# Designing a minibinder against a bacterial alpha/beta hydrolase

The starting design is a 79-residue minibinder that lays its second strand alongside a strand of its target, a bacterial alpha/beta hydrolase, and pairs with it through backbone hydrogen bonds. Its first and third helices flank this seam and rest on largely hydrophobic surfaces.

Target sequence, possibly one domain of the protein: MKKEFFKINNIPAVLWGETSKKIIIAVHGNMSHKEDIPIEILAEIGNQKNYQILSFDLPEHGERKT

Starting design: NFLKSSKVKFVKVKLDGNELILFIVTRSEEAFRIAEEILEKLGIDPSFIKMIRKNVNKVYKNDDDDKSISFDDIEDFLD

Here is the predicted structure of the unmutated complex.
Amino acid sequence: MKKEFFKINNIPAVLWGETSKKIIIAVHGNMSHKEDIPIEILAEIGNQKNYQILSFDLPEHGERKT
Amino acid sequence: NFLKSSKVKFVKVKLDGNELILFIVTRSEEAFRIAEEILEKLGIDPSFIKMIRKNVNKVYKNDDDDKSISFDDIEDFLD
Repeated sequence: MKKEFFKINNIPAVLWGETSKKIIIAVHGNMSHKEDIPIEILAEIGNQKNYQILSFDLPEHGERKT
Repeated sequence: NFLKSSKVKFVKVKLDGNELILFIVTRSEEAFRIAEEILEKLGIDPSFIKMIRKNVNKVYKNDDDDKSISFDDIEDFLD
């Protein structure tokens, strides 16, 4: 599964899959982050249905944790 | 596993052959503003973003459990 890391306004983000007209924005919950297993599974399912998935780290989570 | 153990709120919007689904576990307005900023940088039409905002407000203001799905239902939801 294609996985591309980048930052938007210093917000760490991940694109899962190829460019598509169908996009899922997945916002993680508490005690989670942009690459957590539920998001990865959602991305796998979404890619098989021709969705591109985008996830990102909320403040104090993932790569933004202090 | 937060998606599996919690209700996940969603917003689905279709515009000009494009479809966007927003899965939100948190009720933070900050999280939605970050999502909007990312969508703008990805080149999503401002009119489309406005439609998403309107629908997000409906979901959170109504606190409607009908807009929640479990992780096991995601595949059928995406059909």

All structures and effects described here come from computational prediction and may not match real binding. Each trial mutates the working design, the best one so far, and is compared with it.

## The paired strand and its neighbours

The binder's Ile21 pairs with target Ile23 and Ile25 and leans on target Ile24 and Tyr51. On the binder's first helix, Ala35 touches target Phe56 and Glu37 hydrogen-bonds to target Asn9. What do I21V, A35L and E37R do together?

The modelled interaction gets weaker, and the mutations are dropped. No reliable pose emerges, so the contacts cannot show which is responsible.

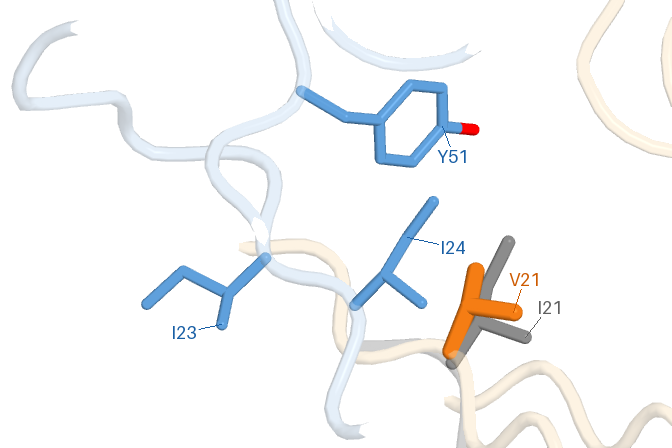
I21V beside target Ile23, Ile24 and Tyr51, with the old side chain gray, the new one orange and the target's residues blue. Dashes in these pictures mark polar contacts in a single prediction; the discussion ignores those that don't recur across predictions.

Just past the strand, the binder's Val25 touches target His28 and Gly29. How does V25Q, with its longer, polar side chain, compare?

It is predicted to be highly beneficial and enters the working design. Gln25 forms a backbone hydrogen bond with target Val27 and touches target His28 and Pro38. Removing valine's branch next to the backbone may let the strand pairing run further.

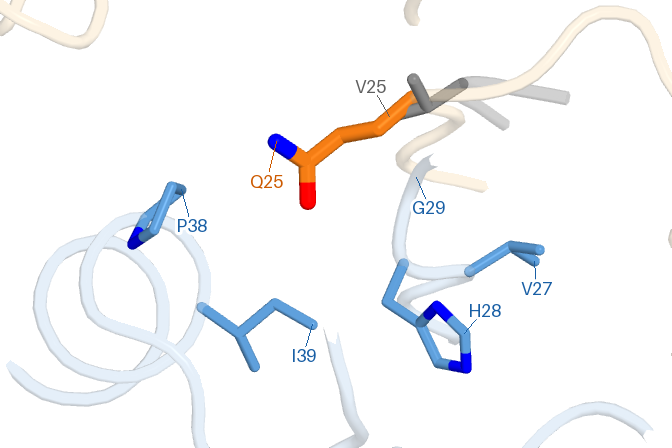
V25Q with target Val27, His28, Gly29, Pro38 and Ile39.

The binder's Leu22 rests on target Ile25, while its Phe23 pairs with target Ile25 and Val27 and covers Ala26 and Leu42. Gln25 continues the seam at target Val27. What follows from L22R, F23M and Q25I?

The set is predicted to be severely damaging and is discarded. The binder shifts, Arg22 and Ile25 find no lasting partner, and Met23 only grazes target Val27. Even the binder's Glu19 loses its backbone bonds, suggesting that the seam as a whole comes apart.

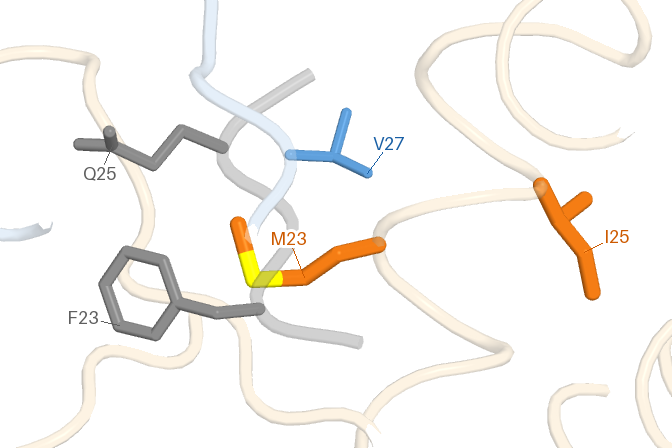
F23M and Q25I near target Val27, with the old binder overlaid on the new pose.

## The periphery

The binder's last residue, Asp79, forms a salt bridge with target Lys49. Does removing its side-chain charge with D79N matter?

The change is predicted to be neutral, so Asp79 stays. Asn79 hydrogen-bonds to the same lysine, which may be enough at a chain end.

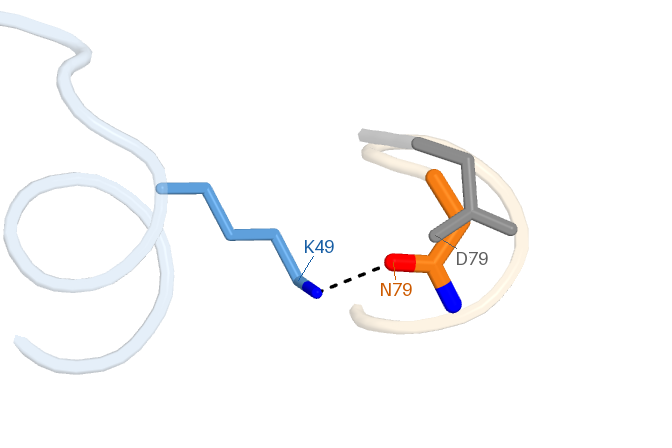
D79N beside target Lys49.

Ser6, in a binder loop, has no consistent contact with the target. What about S6Q?

The modelled interaction hardly changes, and serine is retained. Gln6 finds no regular partner either, which probably explains the indifference.

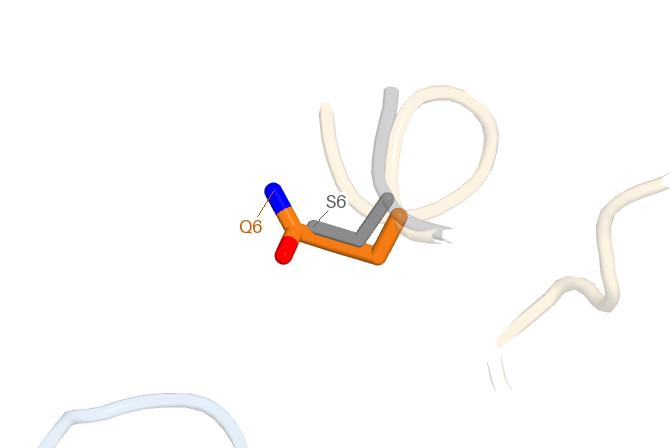
S6Q, with no target residue near enough to draw.

## The strand and the first helix

Back on the strand, the binder's Ile21 lies against target Ile24 and Tyr51. How does the flexible, unbranched side chain of I21M fare?

It is predicted to be tolerated, without earning a place. Met21 keeps the backbone bonds and the contact with target Ile24 but lets go of Tyr51, so the exact hydrophobic shape here seems negotiable.

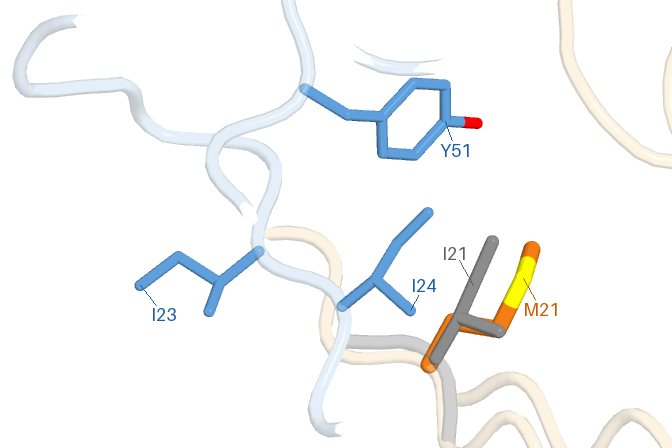
I21M with target Ile23, Ile24 and Tyr51.

The next trial combines I21E at that same site with Q25R, where glutamine meets target Val27, His28 and Pro38, and K41M, where lysine touches target Ile8 and Asn9. What is the result?

The modelled interaction gets much weaker, with no dependable pose, and the working design stands. Burying a charge against target Ile24 is a plausible cost, though the trial cannot separate the mutations.

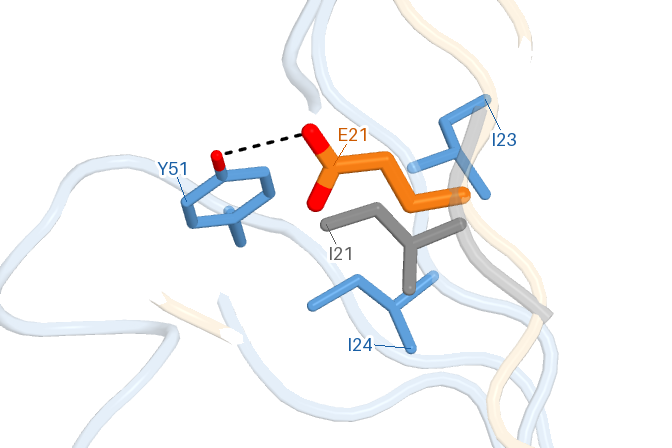
I21E with target Ile23, Ile24 and Tyr51.

On the first helix, the binder's Ile38 touches target Ile8, Ile11 and Phe56. What happens when I38Y puts an aromatic ring there?

The modelled interaction gets stronger, and Tyr38 is carried forward. The ring lies among target Phe6, Ile8, Leu15 and Leu54, apparently covering hydrophobic surface beyond isoleucine's reach. The binder also settles differently, and its Thr26 gains hydrogen bonds to the backbone of target His28 and Asn30.

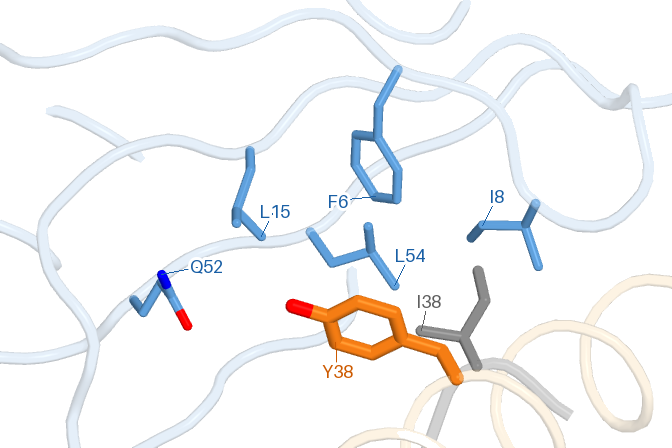
I38Y with target Phe6, Ile8, Leu15, Gln52 and Leu54, the old binder overlaid on the new pose.

The binder's Leu22 now just brushes target Ile25, its Gln25 meets target Val27, His28 and Gly29, and its Ile34 sits against target Ile8, Ile11 and Phe56. Where do L22H, Q25N and I34M lead?

They are predicted to be strongly deleterious and are set aside. His22 touches target Ile25 and Val27, Asn25 still bonds to target Val27, and Met34 keeps isoleucine's partners. The binder's Thr26 loses target Asn30 and Leu58, and its Leu39 loses target Ile25, but the contacts do not clearly explain so large a decline.

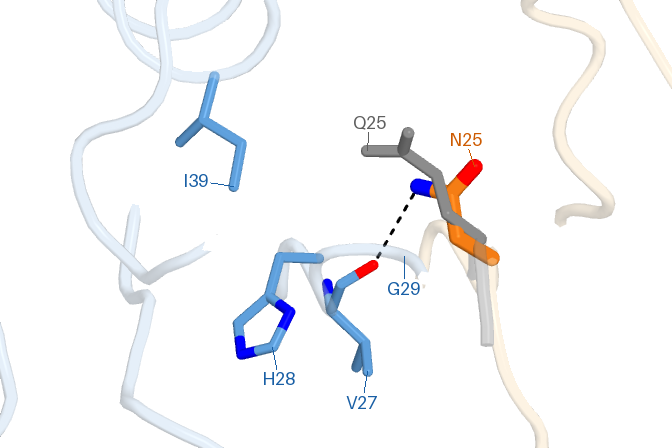
Q25N with target Val27, His28, Gly29 and Ile39.

## The end of the strand and the flanking helices

The binder's Thr26 bonds to the backbone of target His28 and Asn30 and touches Leu58. Its Arg33 has no settled partner, and its Phe71, on the third helix, covers target Pro38 and Ile41. What do T26K, R33K and F71L change?

Together they are predicted to be neutral and are not adopted. Lys26 lies along target Gly29 and hydrogen-bonds to Asn30, Lys33 stays free, and Leu71 skims target Ile41 and Ile45. The binder's Phe2 picks up target Ile41, so gains may offset losses.

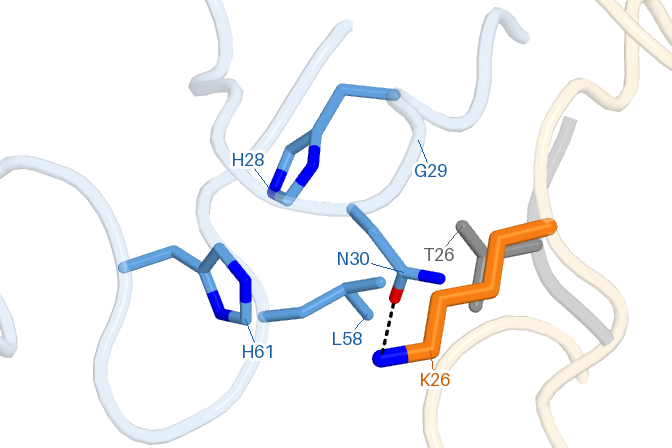
T26K with target His28, Gly29, Asn30, Leu58 and His61.

The binder's Ile24 makes only glancing contact with target Val27. What does the larger side chain of I24F bring?

The modelled interaction stays about level, and isoleucine remains. Phe24 presses on target Val27, but the binder's Gln25 and Thr26 lose hydrogen bonds to target Val27 and His28, respectively, perhaps cancelling the gain.

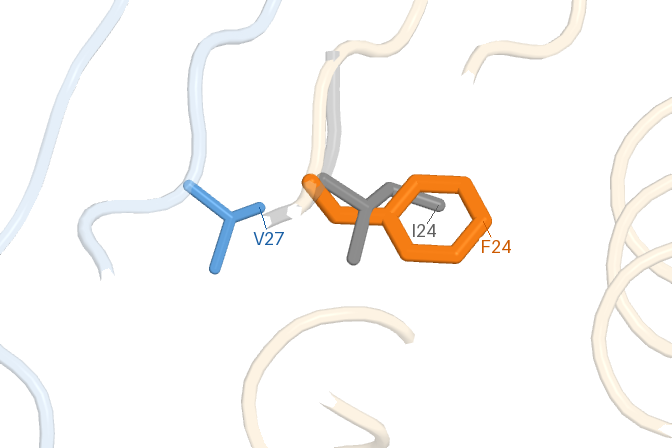
I24F beside target Val27.

The binder's Leu20 touches target Ile23, its Ile21 target Ile24 and Tyr51, and its Phe71 target Pro38 and Ile41. How do L20I, I21V and F71L perform as a group?

This combination is predicted to be advantageous and becomes the working design. Ile20 and Val21 keep their predecessors' partners, while Leu71 lightly touches target Ile41 and Ile45 and the binder's Phe2 again reaches target Ile41. Isoleucine and valine both suit strands and may steady the seam, but no single mutation can take the credit. I21V was also in the first trial, so that decline probably reflects its companions or the earlier background.

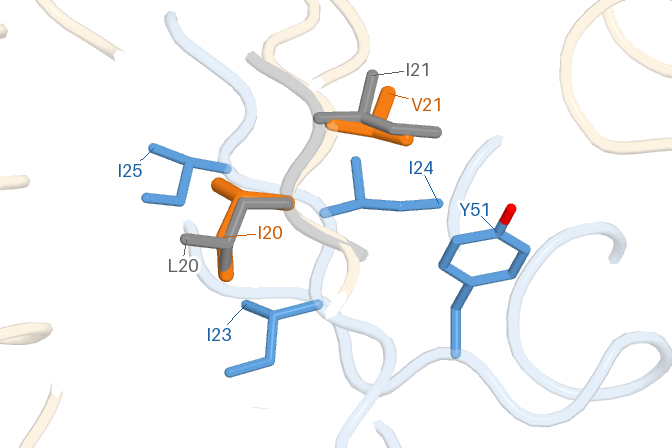
I21V and L20I with target Ile23, Ile24, Ile25 and Tyr51.

The binder's Glu30 touches target Pro59 and forms a salt bridge with target Arg64. Does shortening it with E30D make a difference?

The prediction is neutral, and Glu30 stays. Asp30 preserves the salt bridge and touches target Phe56 instead of Pro59, so either acid appears to serve.

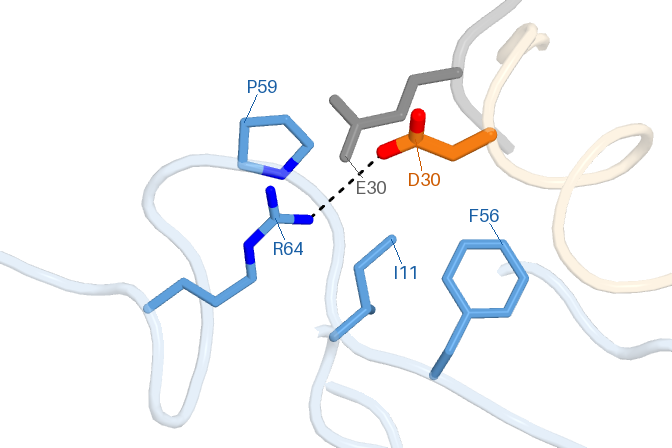
E30D with target Ile11, Phe56, Pro59 and Arg64.

The binder's Ile24 still only grazes target Val27. How does I24F behave in the current working design?

This time it is predicted to be deleterious and is rejected. Phe24 again gains contact with target Val27, but the binder's Thr26 loses its hold on target His28, Asn30 and Leu58. In both backgrounds, the ring seems to disturb the adjoining loop.

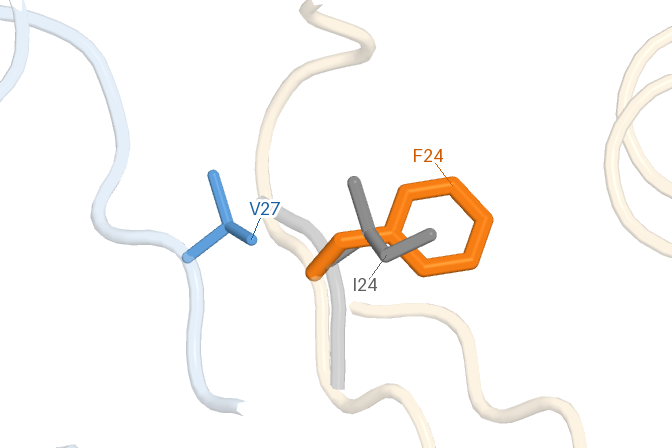
I24F against target Val27.

Another trial combines I24Y, at that site by target Val27, with N18E and L39V. The binder's Asn18 brushes target Lys21, and its Leu39 rests on target Ile25. What is the net effect?

The modelled interaction weakens, so none is kept. Glu18 and Tyr24 make firmer contact with target Lys21 and Val27, respectively, but Val39 appears too short to reach target Ile25. The binder's Ile20 and Val21 also lose side-chain contacts, hinting at a looser seam.

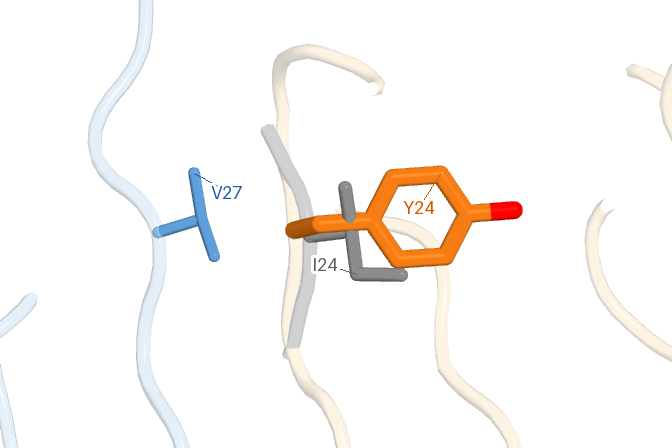
I24Y beside target Val27.

## The rim and the hydrophobic patches

The binder's Glu19 pairs with target Lys21 and Ile23, touches Lys22 and hydrogen-bonds to Tyr51. Its Leu22 lightly touches target Ile25, and its Leu71 target Ile41 and Ile45. What comes of E19P, L22F and L71V?

They are predicted to be tolerated, leaving the working design as it is. Pro19, which has no backbone NH, keeps the bond to target Ile23 but loses those to Lys21 and Tyr51. Phe22 settles on target Ile25 and Val71 on target Ile45, possibly compensating.

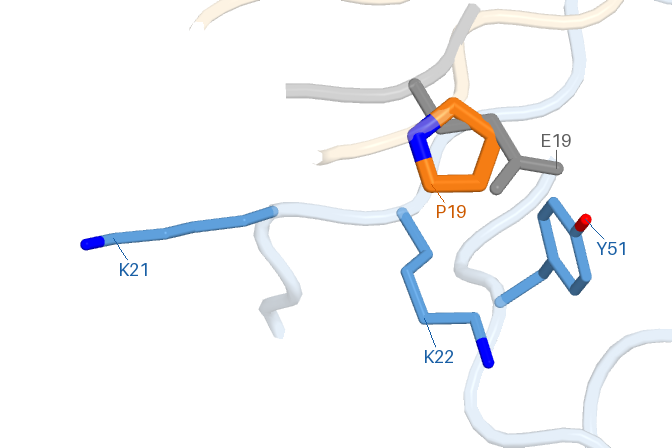
E19P with target Lys21, Lys22 and Tyr51.

The binder's Phe2 covers target Pro38 and Ile41, its Glu30 meets target Pro59 and Arg64, and its Leu78 nestles among target Ile24, Lys49 and Tyr51. How do F2Y, E30F and L78T turn out?

The modelled interaction weakens sharply, and all are dropped. Phe30 spreads over target Ile11, Phe56, Leu58, Pro59 and Arg64 but cannot form the salt bridge. Tyr2 keeps only target Pro38, and Thr78 falls out of contact. Any of these losses could outweigh the new packing.

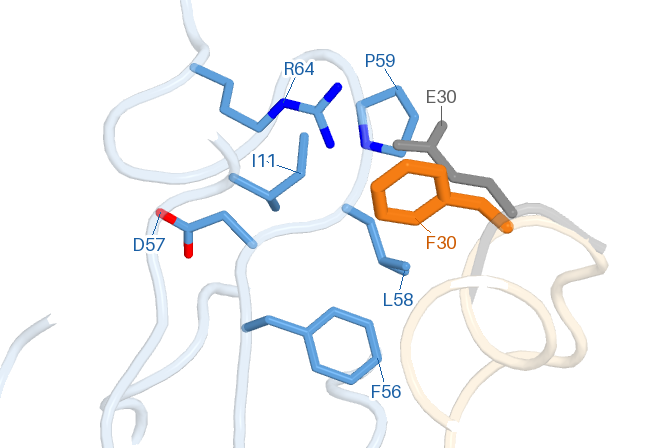
E30F with target Ile11, Phe56, Asp57, Leu58, Pro59 and Arg64.

The binder's Gly17 skims target Lys21, and its Gln25 meets target Val27, His28 and Gly29. Its Tyr38 occupies the patch around target Leu15 and now hydrogen-bonds to target Gln52. What does added bulk from G17Q, Q25W and Y38W do?

The set is predicted to be neutral and is not retained. Gln17 remains marginal, while Trp25 keeps the backbone bond and reaches target Pro38 and Ile39. Trp38 adds target Ile23 but gives up the bond to Gln52. Both tryptophan sites seem to have room for a large ring, without a net reward.

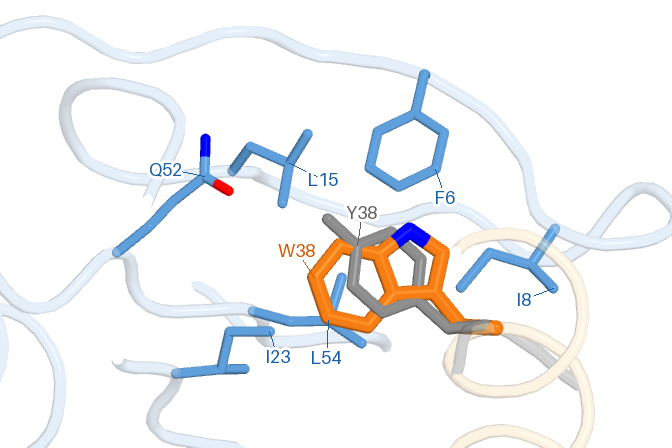
Y38W with target Phe6, Ile8, Leu15, Ile23, Gln52 and Leu54.

The binder's Glu37 lies against target Ile8 and Asn9 and hydrogen-bonds to the latter. What if E37L makes it nonpolar?

The modelled interaction is essentially unchanged, so glutamate stays. Leu37 touches the same residues without the hydrogen bond, suggesting that this bond is dispensable.

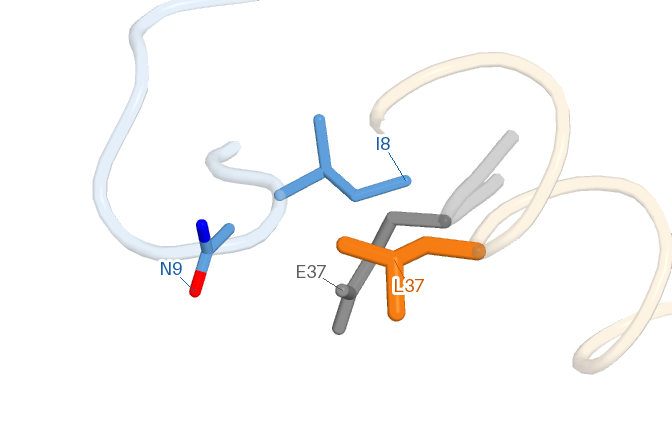
E37L with target Ile8 and Asn9.

## What this target wants from a binder

The best design overall carries L20I, I21V, V25Q, I38Y and F71L. Its interface is predicted with confidence, and its modelled interaction is much stronger than the starting design's.

Final design: NFLKSSKVKFVKVKLDGNEIVLFIQTRSEEAFRIAEEYLEKLGIDPSFIKMIRKNVNKVYKNDDDDKSISLDDIEDFLD

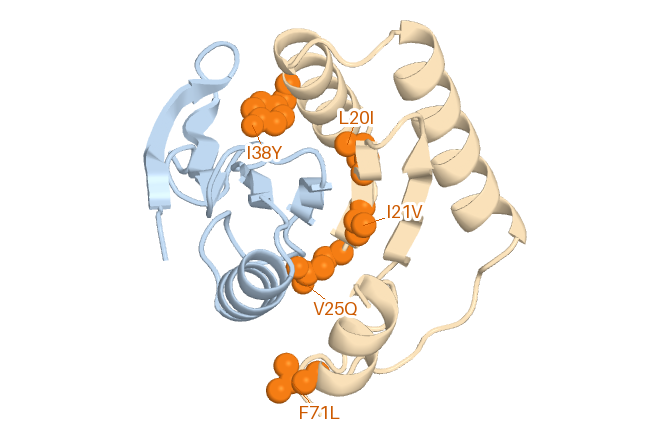
The final complex, with the target pale blue, the binder pale orange and the side chains that differ from the start as orange spheres.

The predictions favor a continuous backbone seam, from binder positions 19, 21, 23 and 25 to target Lys21, Ile23, Ile25 and Val27. The binder's side chains here are best kept hydrophobic at 20, 21 and 23. Glutamine at 25 gives the largest predicted gain, and Thr26 extends the hydrogen bonding into the target's loop.

On the binder's first helix, they favor an aromatic residue at 38, facing target Phe6, Ile8, Leu15 and Leu54, supported by Ile34 and Leu39. An acid at 30 suits target Arg64. Across the seam, the binder's Phe2, Ile74 and Leu78 cover target Pro38, Ile41, Ile45 and Tyr51. Binder positions 6, 37 and 79 look forgiving.

The predictions discourage aromatic rings at binder position 24. With less certainty, because those mutations came in groups, they also argue against charge at 21 or 22, shorter side chains at 39 or 78, and losing the acid at 30. Extra contact is no guarantee of a stronger modelled interaction, especially when it costs the backbone hydrogen bonds nearby.